# Side-chain requirements of a minibinder against a DNA-binding protein

A protein surface built largely from short helical side chains gives a partner little to grip. The site considered here, on a DNA-binding protein, combines alanines and a glycine with larger nonpolar residues and scattered polar and charged groups. A binder must fit this uneven relief while compensating for any water it strips from the polar atoms.

The target sequence is: MAESKKDVKEETKKAKAAPKQPTPIKPYIHVDTFLKTAIPLFGMSNVQAAGFRALMNGRQYQRDEQVFVDELKAYLKIK

The starting design, a 72-residue minibinder that meets the site mainly through its first two helices, is: SAQARRELRQIVRFARLRDPEGFNERGGRRYMRNFRRALSEMVSEEEVERDMAMFERIFEEGLAEAAAEANN

The predicted pose of the binder on its target:
Amino acid sequence: MAESKKDVKEETKKAKAAPKQPTPIKPYIHVDTFLKTAIPLFGMSNVQAAGFRALMNGRQYQRDEQVFVDELKAYLKIK
Amino acid sequence: SAQARRELRQIVRFARLRDPEGFNERGGRRYMRNFRRALSEMVSEEEVERDMAMFERIFEEGLAEAAAEANN
């Protein structure tokens, strides 16, 4: 190293507690919460929205939003 | 209106496809009660009464249609 200085630090490190990851929880989604975005997205009328809400009676809560999406798409395809 | 009538028929047809064994007068009354409750949160009471009268007729037509198809 003759005459130049290098600020190389090989053993400087910070001891850090491992961050705790939250337990993954799939919250229930209420059909009304789903419809708030689905109505404008699918261009649903009030009659169609009320119909879907009634169709999902007894199943108003889902952990998988895809259940609502699949049912709604099938419903809206009927002529 | 014609649009509302079309949408009510859409509901009845899907309800039959989804649960053909529950597509009867008892199941229909339960469904219409739930539909009425939902609709009353969205439109006026006058519009609810108009739509419900139309829905009752359309549901009866759906029951008759199902009975006719079962006879084939």

All structures, and all verdicts on whether a mutation strengthens, weakens or maintains binding, come from computation rather than measurement. Each design is made from the running best and compared with it.

## I11Y/F14V

The double mutation I11Y/F14V is predicted to impair binding severely. On binder helix 1, Tyr11 retains the contacts of Ile11 with target Gly51 and Tyr75 and adds Ala54 and Leu55. Phe14 lies against target Leu55, Ala74, Tyr75 and Ile78, whereas Val14 reaches only Leu55 and Tyr75. Binder Gln10 also loses hydrogen bonds. Reduced nonpolar coverage at position 14 or crowding at position 11 could be responsible.

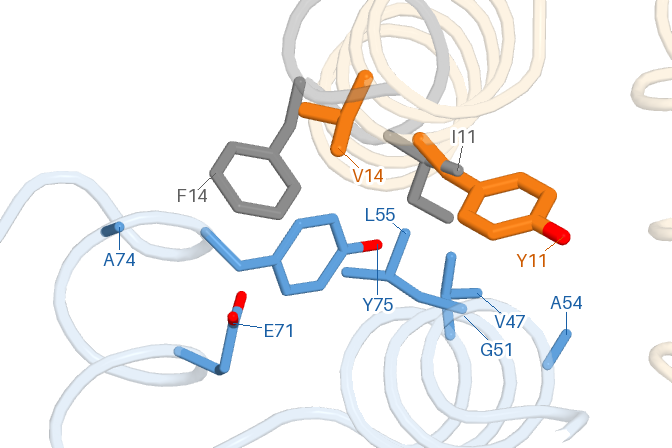
I11Y/F14V near target Gly51, Leu55 and Tyr75, with old side chains in gray, new ones in orange and target residues in blue. Throughout, dashed lines are the polar contacts of just the one model drawn; the discussion ignores those that don't recur across predictions.

## E7Y/L8Q

E7Y/L8Q underperforms the starting design in silico. On helix 1, Glu7 hydrogen-bonds to target Ser45 and touches Val47 and Gln48; Tyr7 rests against Ser45 and Gln48 without that bond. Gln8 gives up the contact between Leu8 and target Val47, although binder Phe55 now reaches that valine. Both the missing hydrogen bond and the replacement of leucine by a polar amide may contribute.

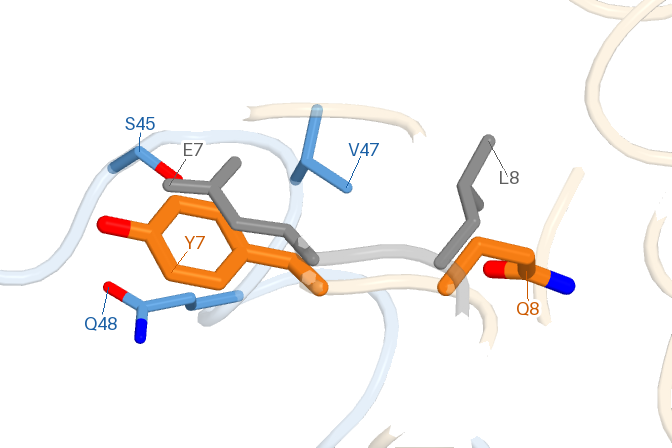
E7Y/L8Q beside target Ser45, Val47 and Gln48.

## F35Q

With F35Q, the design is a far poorer predicted binder. Phe35, on helix 2, covers target Val47, Ala50 and Gly51. The variant cannot be placed reliably on the target, so the contacts of Gln35 are unknown. A broad aromatic ring probably suits this low, nonpolar patch, where an amide would find little compensation for shedding its water.

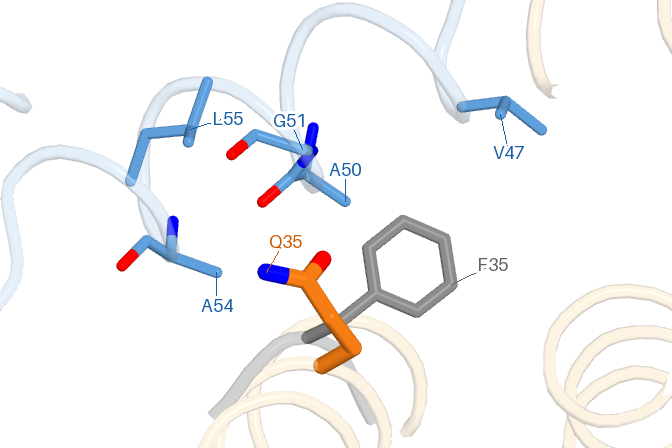
F35Q, overlaid on the earlier design's pose, near target Val47, Ala50 and Gly51.

## Q3R/A4V

Q3R/A4V is predicted to boost binding. Near the start of helix 1, neither Gln3 nor Arg3 engages the target consistently. Val4, however, reaches target Val47, which Ala4 does not. Greater burial of that valine is a plausible explanation, though this design alone cannot separate the mutations. Both are carried forward in the new running best.

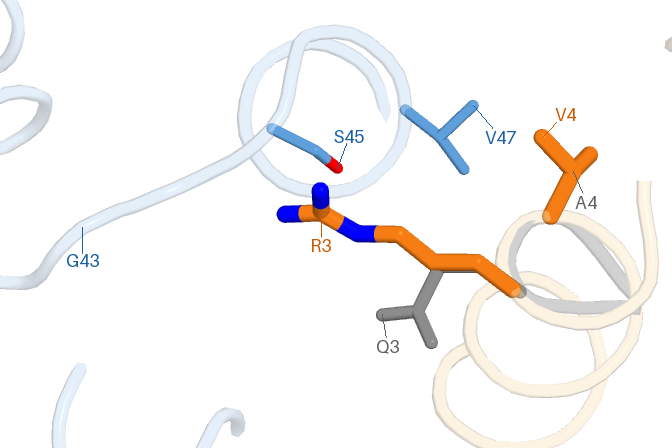
Q3R/A4V with target Gly43, Ser45 and Val47.

## R18Q

Predicted binding is essentially unchanged by R18Q, which is not retained. Arg18, on helix 1, touches target Leu55 and forms a salt bridge with Glu71, but also lies near the positive charge of target Arg59. Gln18 simply hydrogen-bonds to Glu71. Relief of repulsion may offset the loss of the ion pair.

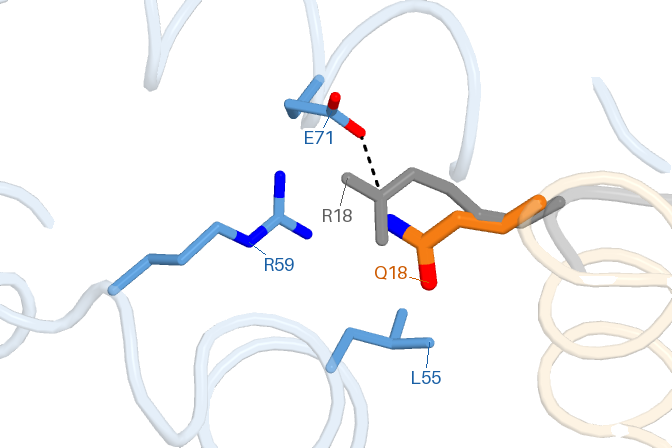
R18Q among target Leu55, Arg59 and Glu71.

## R13P

The R13P design is predicted to bind worse. Arg13 lies along target Ile78 and hydrogen-bonds to the backbone of Lys79, and Pro13 does neither. Binder Gln10 also loses its interactions with target Gln48 and Tyr75. Because proline lacks the amide hydrogen used in helical hydrogen bonding, distortion of helix 1 may compound the loss of the arginine.

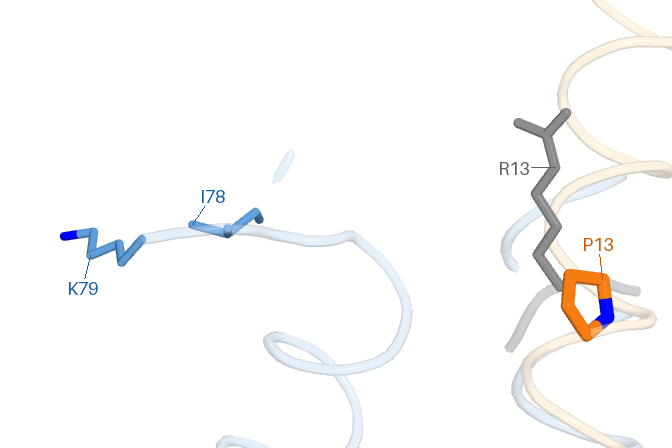
R13P next to target Ile78 and Lys79.

## A38L

A38L performs on a par with the running best in silico and is set aside. On helix 2, Ala38 contacts target Ala50 and Arg53. Leu38 meets Arg53 and Ala54 instead, while binder Asn34 loses its contact with Ala54. The larger side chain appears to redistribute the packing without a net benefit.

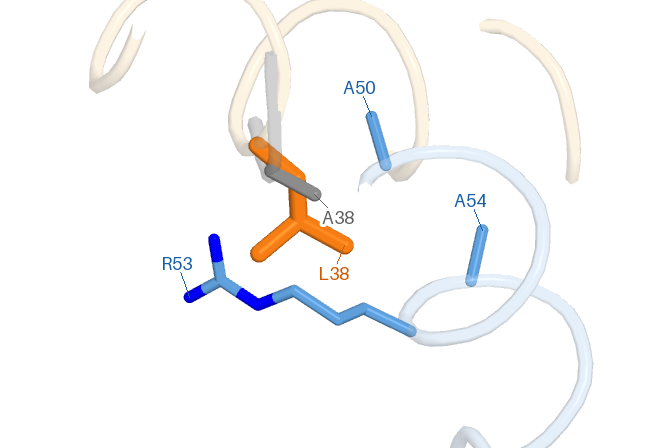
A38L with target Ala50, Arg53 and Ala54.

## R37E/E41G

R37E/E41G is predicted to leave binding about the same, so the running best stands. Position 37 on helix 2 has no persistent target partner with either charge, and Gly41 abolishes the salt bridge from Glu41 to target Arg53. That bridge seems to contribute little, as is common for ion pairs that compete with water.

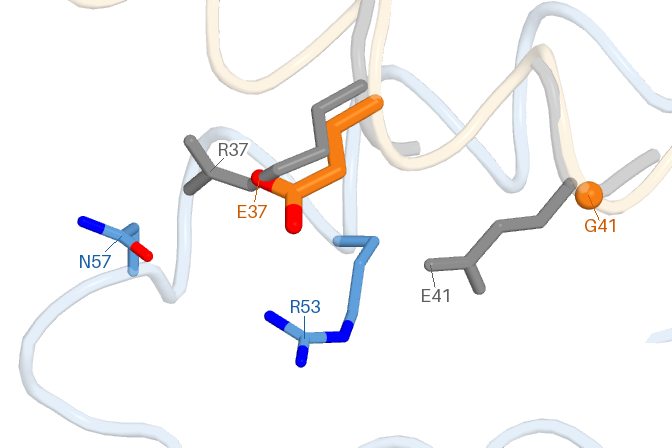
R37E/E41G with target Arg53 and Asn57.

## F14M

F14M is predicted to diminish binding. Met14 preserves the phenylalanine's contacts with target Ala74 and Tyr75 but misses Leu55 and Ile78. Elsewhere on helix 1, Glu7 parts from target Val47, and Gln10 loses its hydrogen bond to target Gln48 and its packing against Tyr75. Hydrophobicity alone appears insufficient, since a slender, flexible chain does not span the surface that the ring covers.

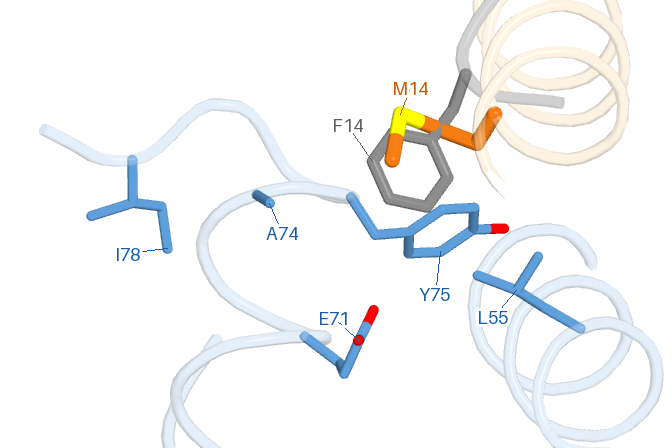
F14M among target Leu55, Ala74, Tyr75 and Ile78.

## A38I/L39T

Combining A38I and L39T yields a poorer predicted binder. Ile38 adds target Ala54 to the contacts made by alanine, but Thr39 only grazes target Ala50, against which Leu39 rests. Along helix 2, Asn34, Phe35 and Met42 lose contact with target Ala54, Val47 and Ala49, respectively. Adjacent β-branched residues may alter how the helix sits. The tolerance of A38L casts some suspicion on Thr39, but isoleucine need not behave like leucine.

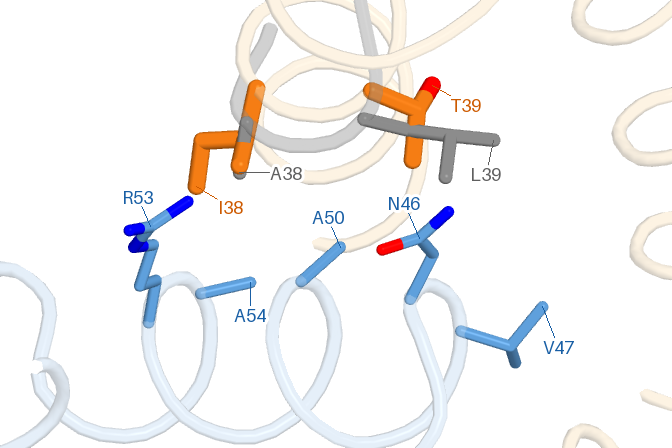
A38I/L39T facing target Asn46, Ala50, Arg53 and Ala54.

## N34S/E41W

N34S/E41W makes no appreciable difference to predicted binding and is not kept. Binder Asn34 touches target Ala54 and Asn57, while Ser34 maintains the Ala54 contact and hydrogen-bonds to Asn57. Trp41 forfeits the salt bridge to target Arg53 and finds no stable replacement, again suggesting that this ion pair is dispensable.

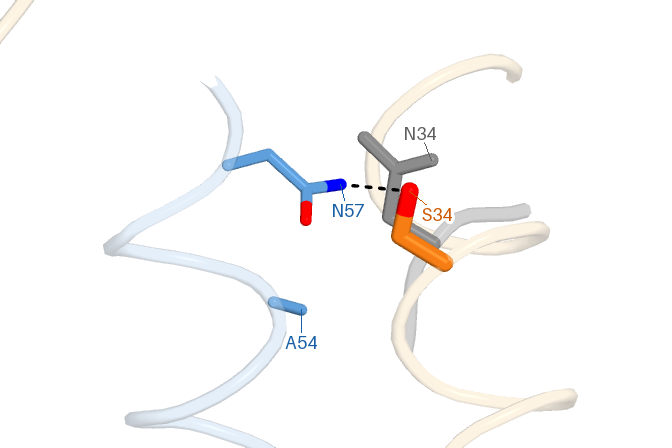
N34S beside target Ala54 and Asn57.

## L39F

In silico, L39F underperforms the running best. Phe39 keeps the leucine's contact with target Ala50 and adds Asn46, while binder Glu41 comes close to the similarly charged target Asp32. The contacts do not clearly explain the decline, although this repulsion or an awkward fit of the rigid ring could outweigh the added packing.

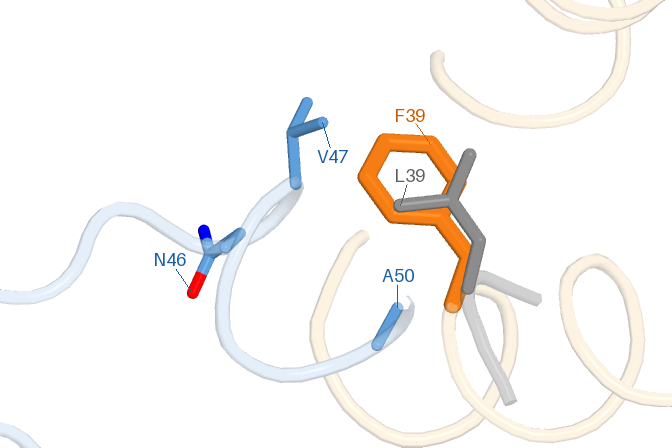
L39F near target Asn46, Val47 and Ala50.

## R3I

R3I is predicted to preserve binding at about the same level, and Arg3 stays in the running best. Neither arginine nor isoleucine at this helix 1 position holds a contact with the target, so the added hydrophobic surface presumably has nothing to bury itself against.

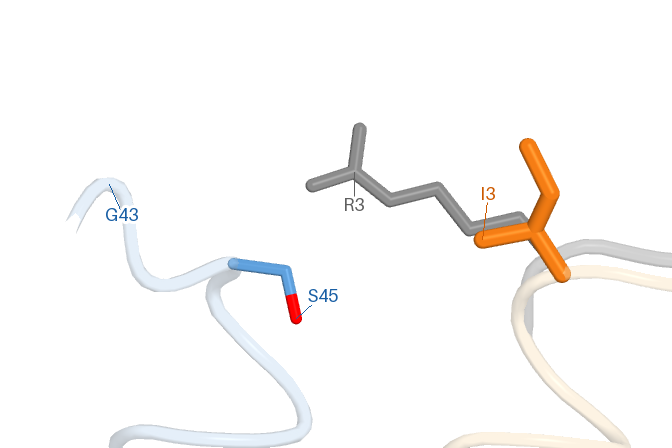
R3I with target Gly43 and Ser45.

## R3Q

The reversion R3Q roughly matches the running best in silico. Gln3, like Arg3, has no lasting target contact. Because this design differs from the start only by A4V, it points to Val4, which meets target Val47, as the source of the earlier predicted gain. The running best keeps Arg3.

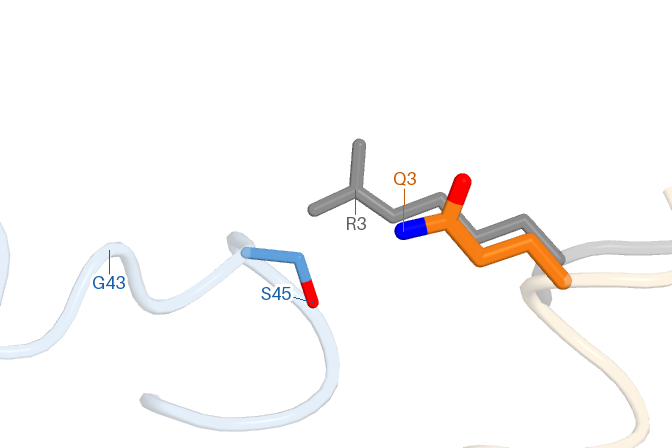
R3Q with target Gly43 and Ser45.

## F14I

With F14I, the design is predicted to bind much worse. Ile14 retains only target Tyr75, relinquishing Leu55, Ala74 and Ile78, and binder Glu7 and Gln10 lose the same interactions as in F14M. A short, β-branched side chain apparently replaces the ring even less well than methionine does, which is consistent with the result for the design containing Val14.

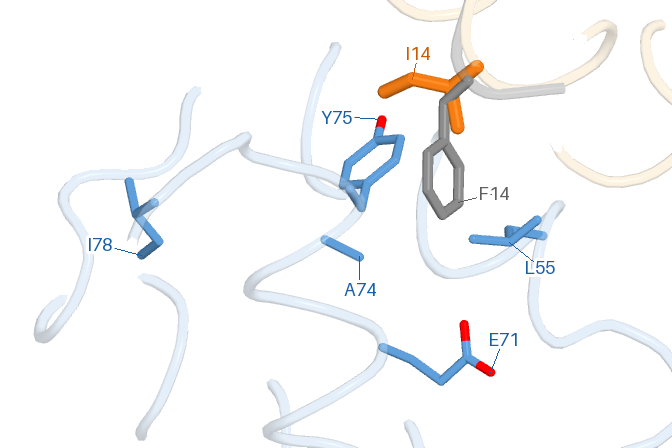
F14I among target Leu55, Ala74, Tyr75 and Ile78.

## A15L

A15L is predicted to improve binding and joins Q3R/A4V in the running best. On helix 1, Ala15 makes no regular target contact, whereas Leu15 just brushes target Leu55. Binder Gln10 gains contact with target Lys79 and loses its interactions with Gln48 and Tyr75, so similar losses need not explain the earlier declines. The faint leucine contact hardly accounts for the gain; better support for the binder's own helices is one possibility.

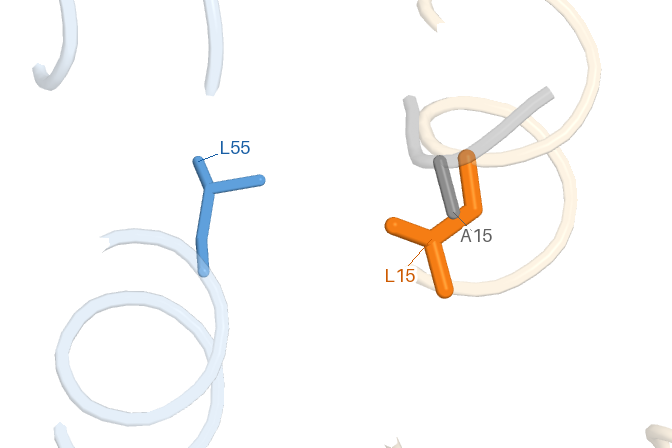
A15L near target Leu55.

## L8V/N34D

Against the updated running best, L8V/N34D is neutral for predicted binding and is not adopted. Val8 only skims target Val47, which Leu8 contacts more fully. Asp34 keeps the asparagine's contacts with target Ala54 and Asn57 and adds a hydrogen bond to the latter. Binder Glu7 and Leu39 separate from target Val47 and Asn46, respectively. The polar gain may balance the lost packing, or each effect may be small.

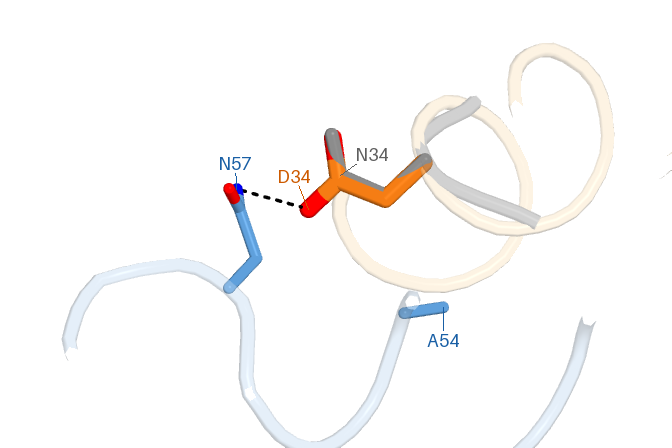
N34D beside target Ala54 and Asn57.

## R18P

R18P is predicted to impair binding. Pro18 removes the salt bridge to target Glu71 without forming another contact, and binder Arg13 no longer rests on target Ile78. Since glutamine is tolerated here, loss of charge alone is an unlikely cause. The absence of any bond to Glu71, disruption of helix 1, or both would fit the two substitutions.

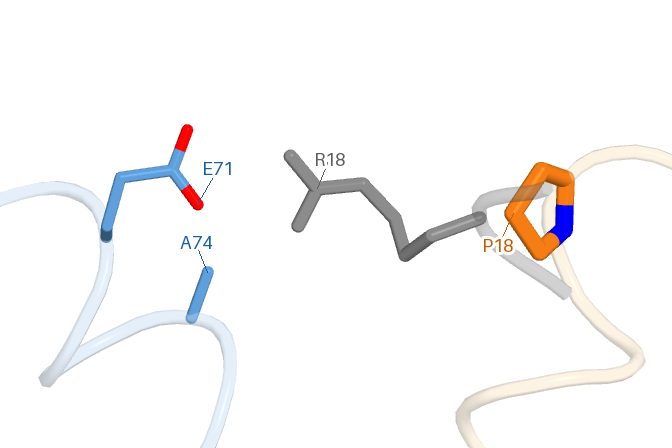
R18P with target Glu71 and Ala74.

## The resulting design and the preferences of the site

The best design overall carries Q3R/A4V/A15L and is predicted to bind far better than the start, with a confidently modelled interface.

Its sequence is: SARVRRELRQIVRFLRLRDPEGFNERGGRRYMRNFRRALSEMVSEEEVERDMAMFERIFEEGLAEAAAEANN

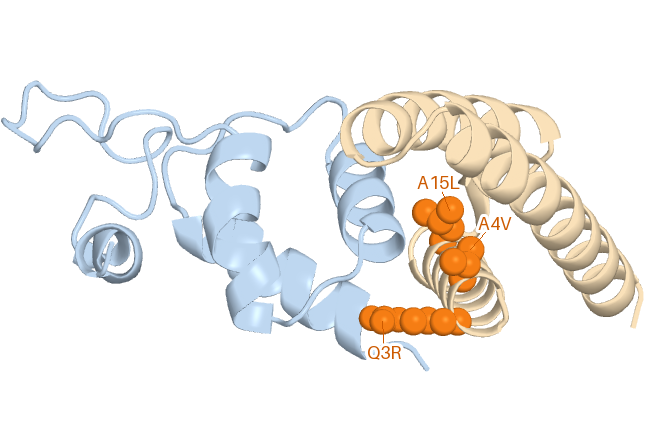
The whole final complex, with the target in pale blue, the binder in pale orange and the Q3R/A4V/A15L side chains as orange spheres.

The predictions favor an interface built around an aromatic residue on each contacting helix. Binder Phe14 spans target Leu55, Ala74, Tyr75 and Ile78, while binder Phe35 covers target Val47, Ala50 and Gly51. Around them, medium-sized aliphatic residues are preferred: valine at position 4 and leucine at 15 and 39. Binder Glu7, Leu8 and Ile11 are reasonable to retain, though each is altered only alongside another mutation. Binder Tyr31, Met42 and Val43 also contact the target, but their importance is untested.

Among the binder's polar positions, the predictions favor keeping Arg13 by the end of the target chain and arginine or glutamine at 18 to meet target Glu71. Small polar residues appear to suit position 34, alanine or leucine fits at 38, and positions 3, 37 and 41 seem permissive. The changes to avoid are aliphatic replacements for Phe14, a polar amide in place of Phe35, phenylalanine at 39, and proline within helix 1.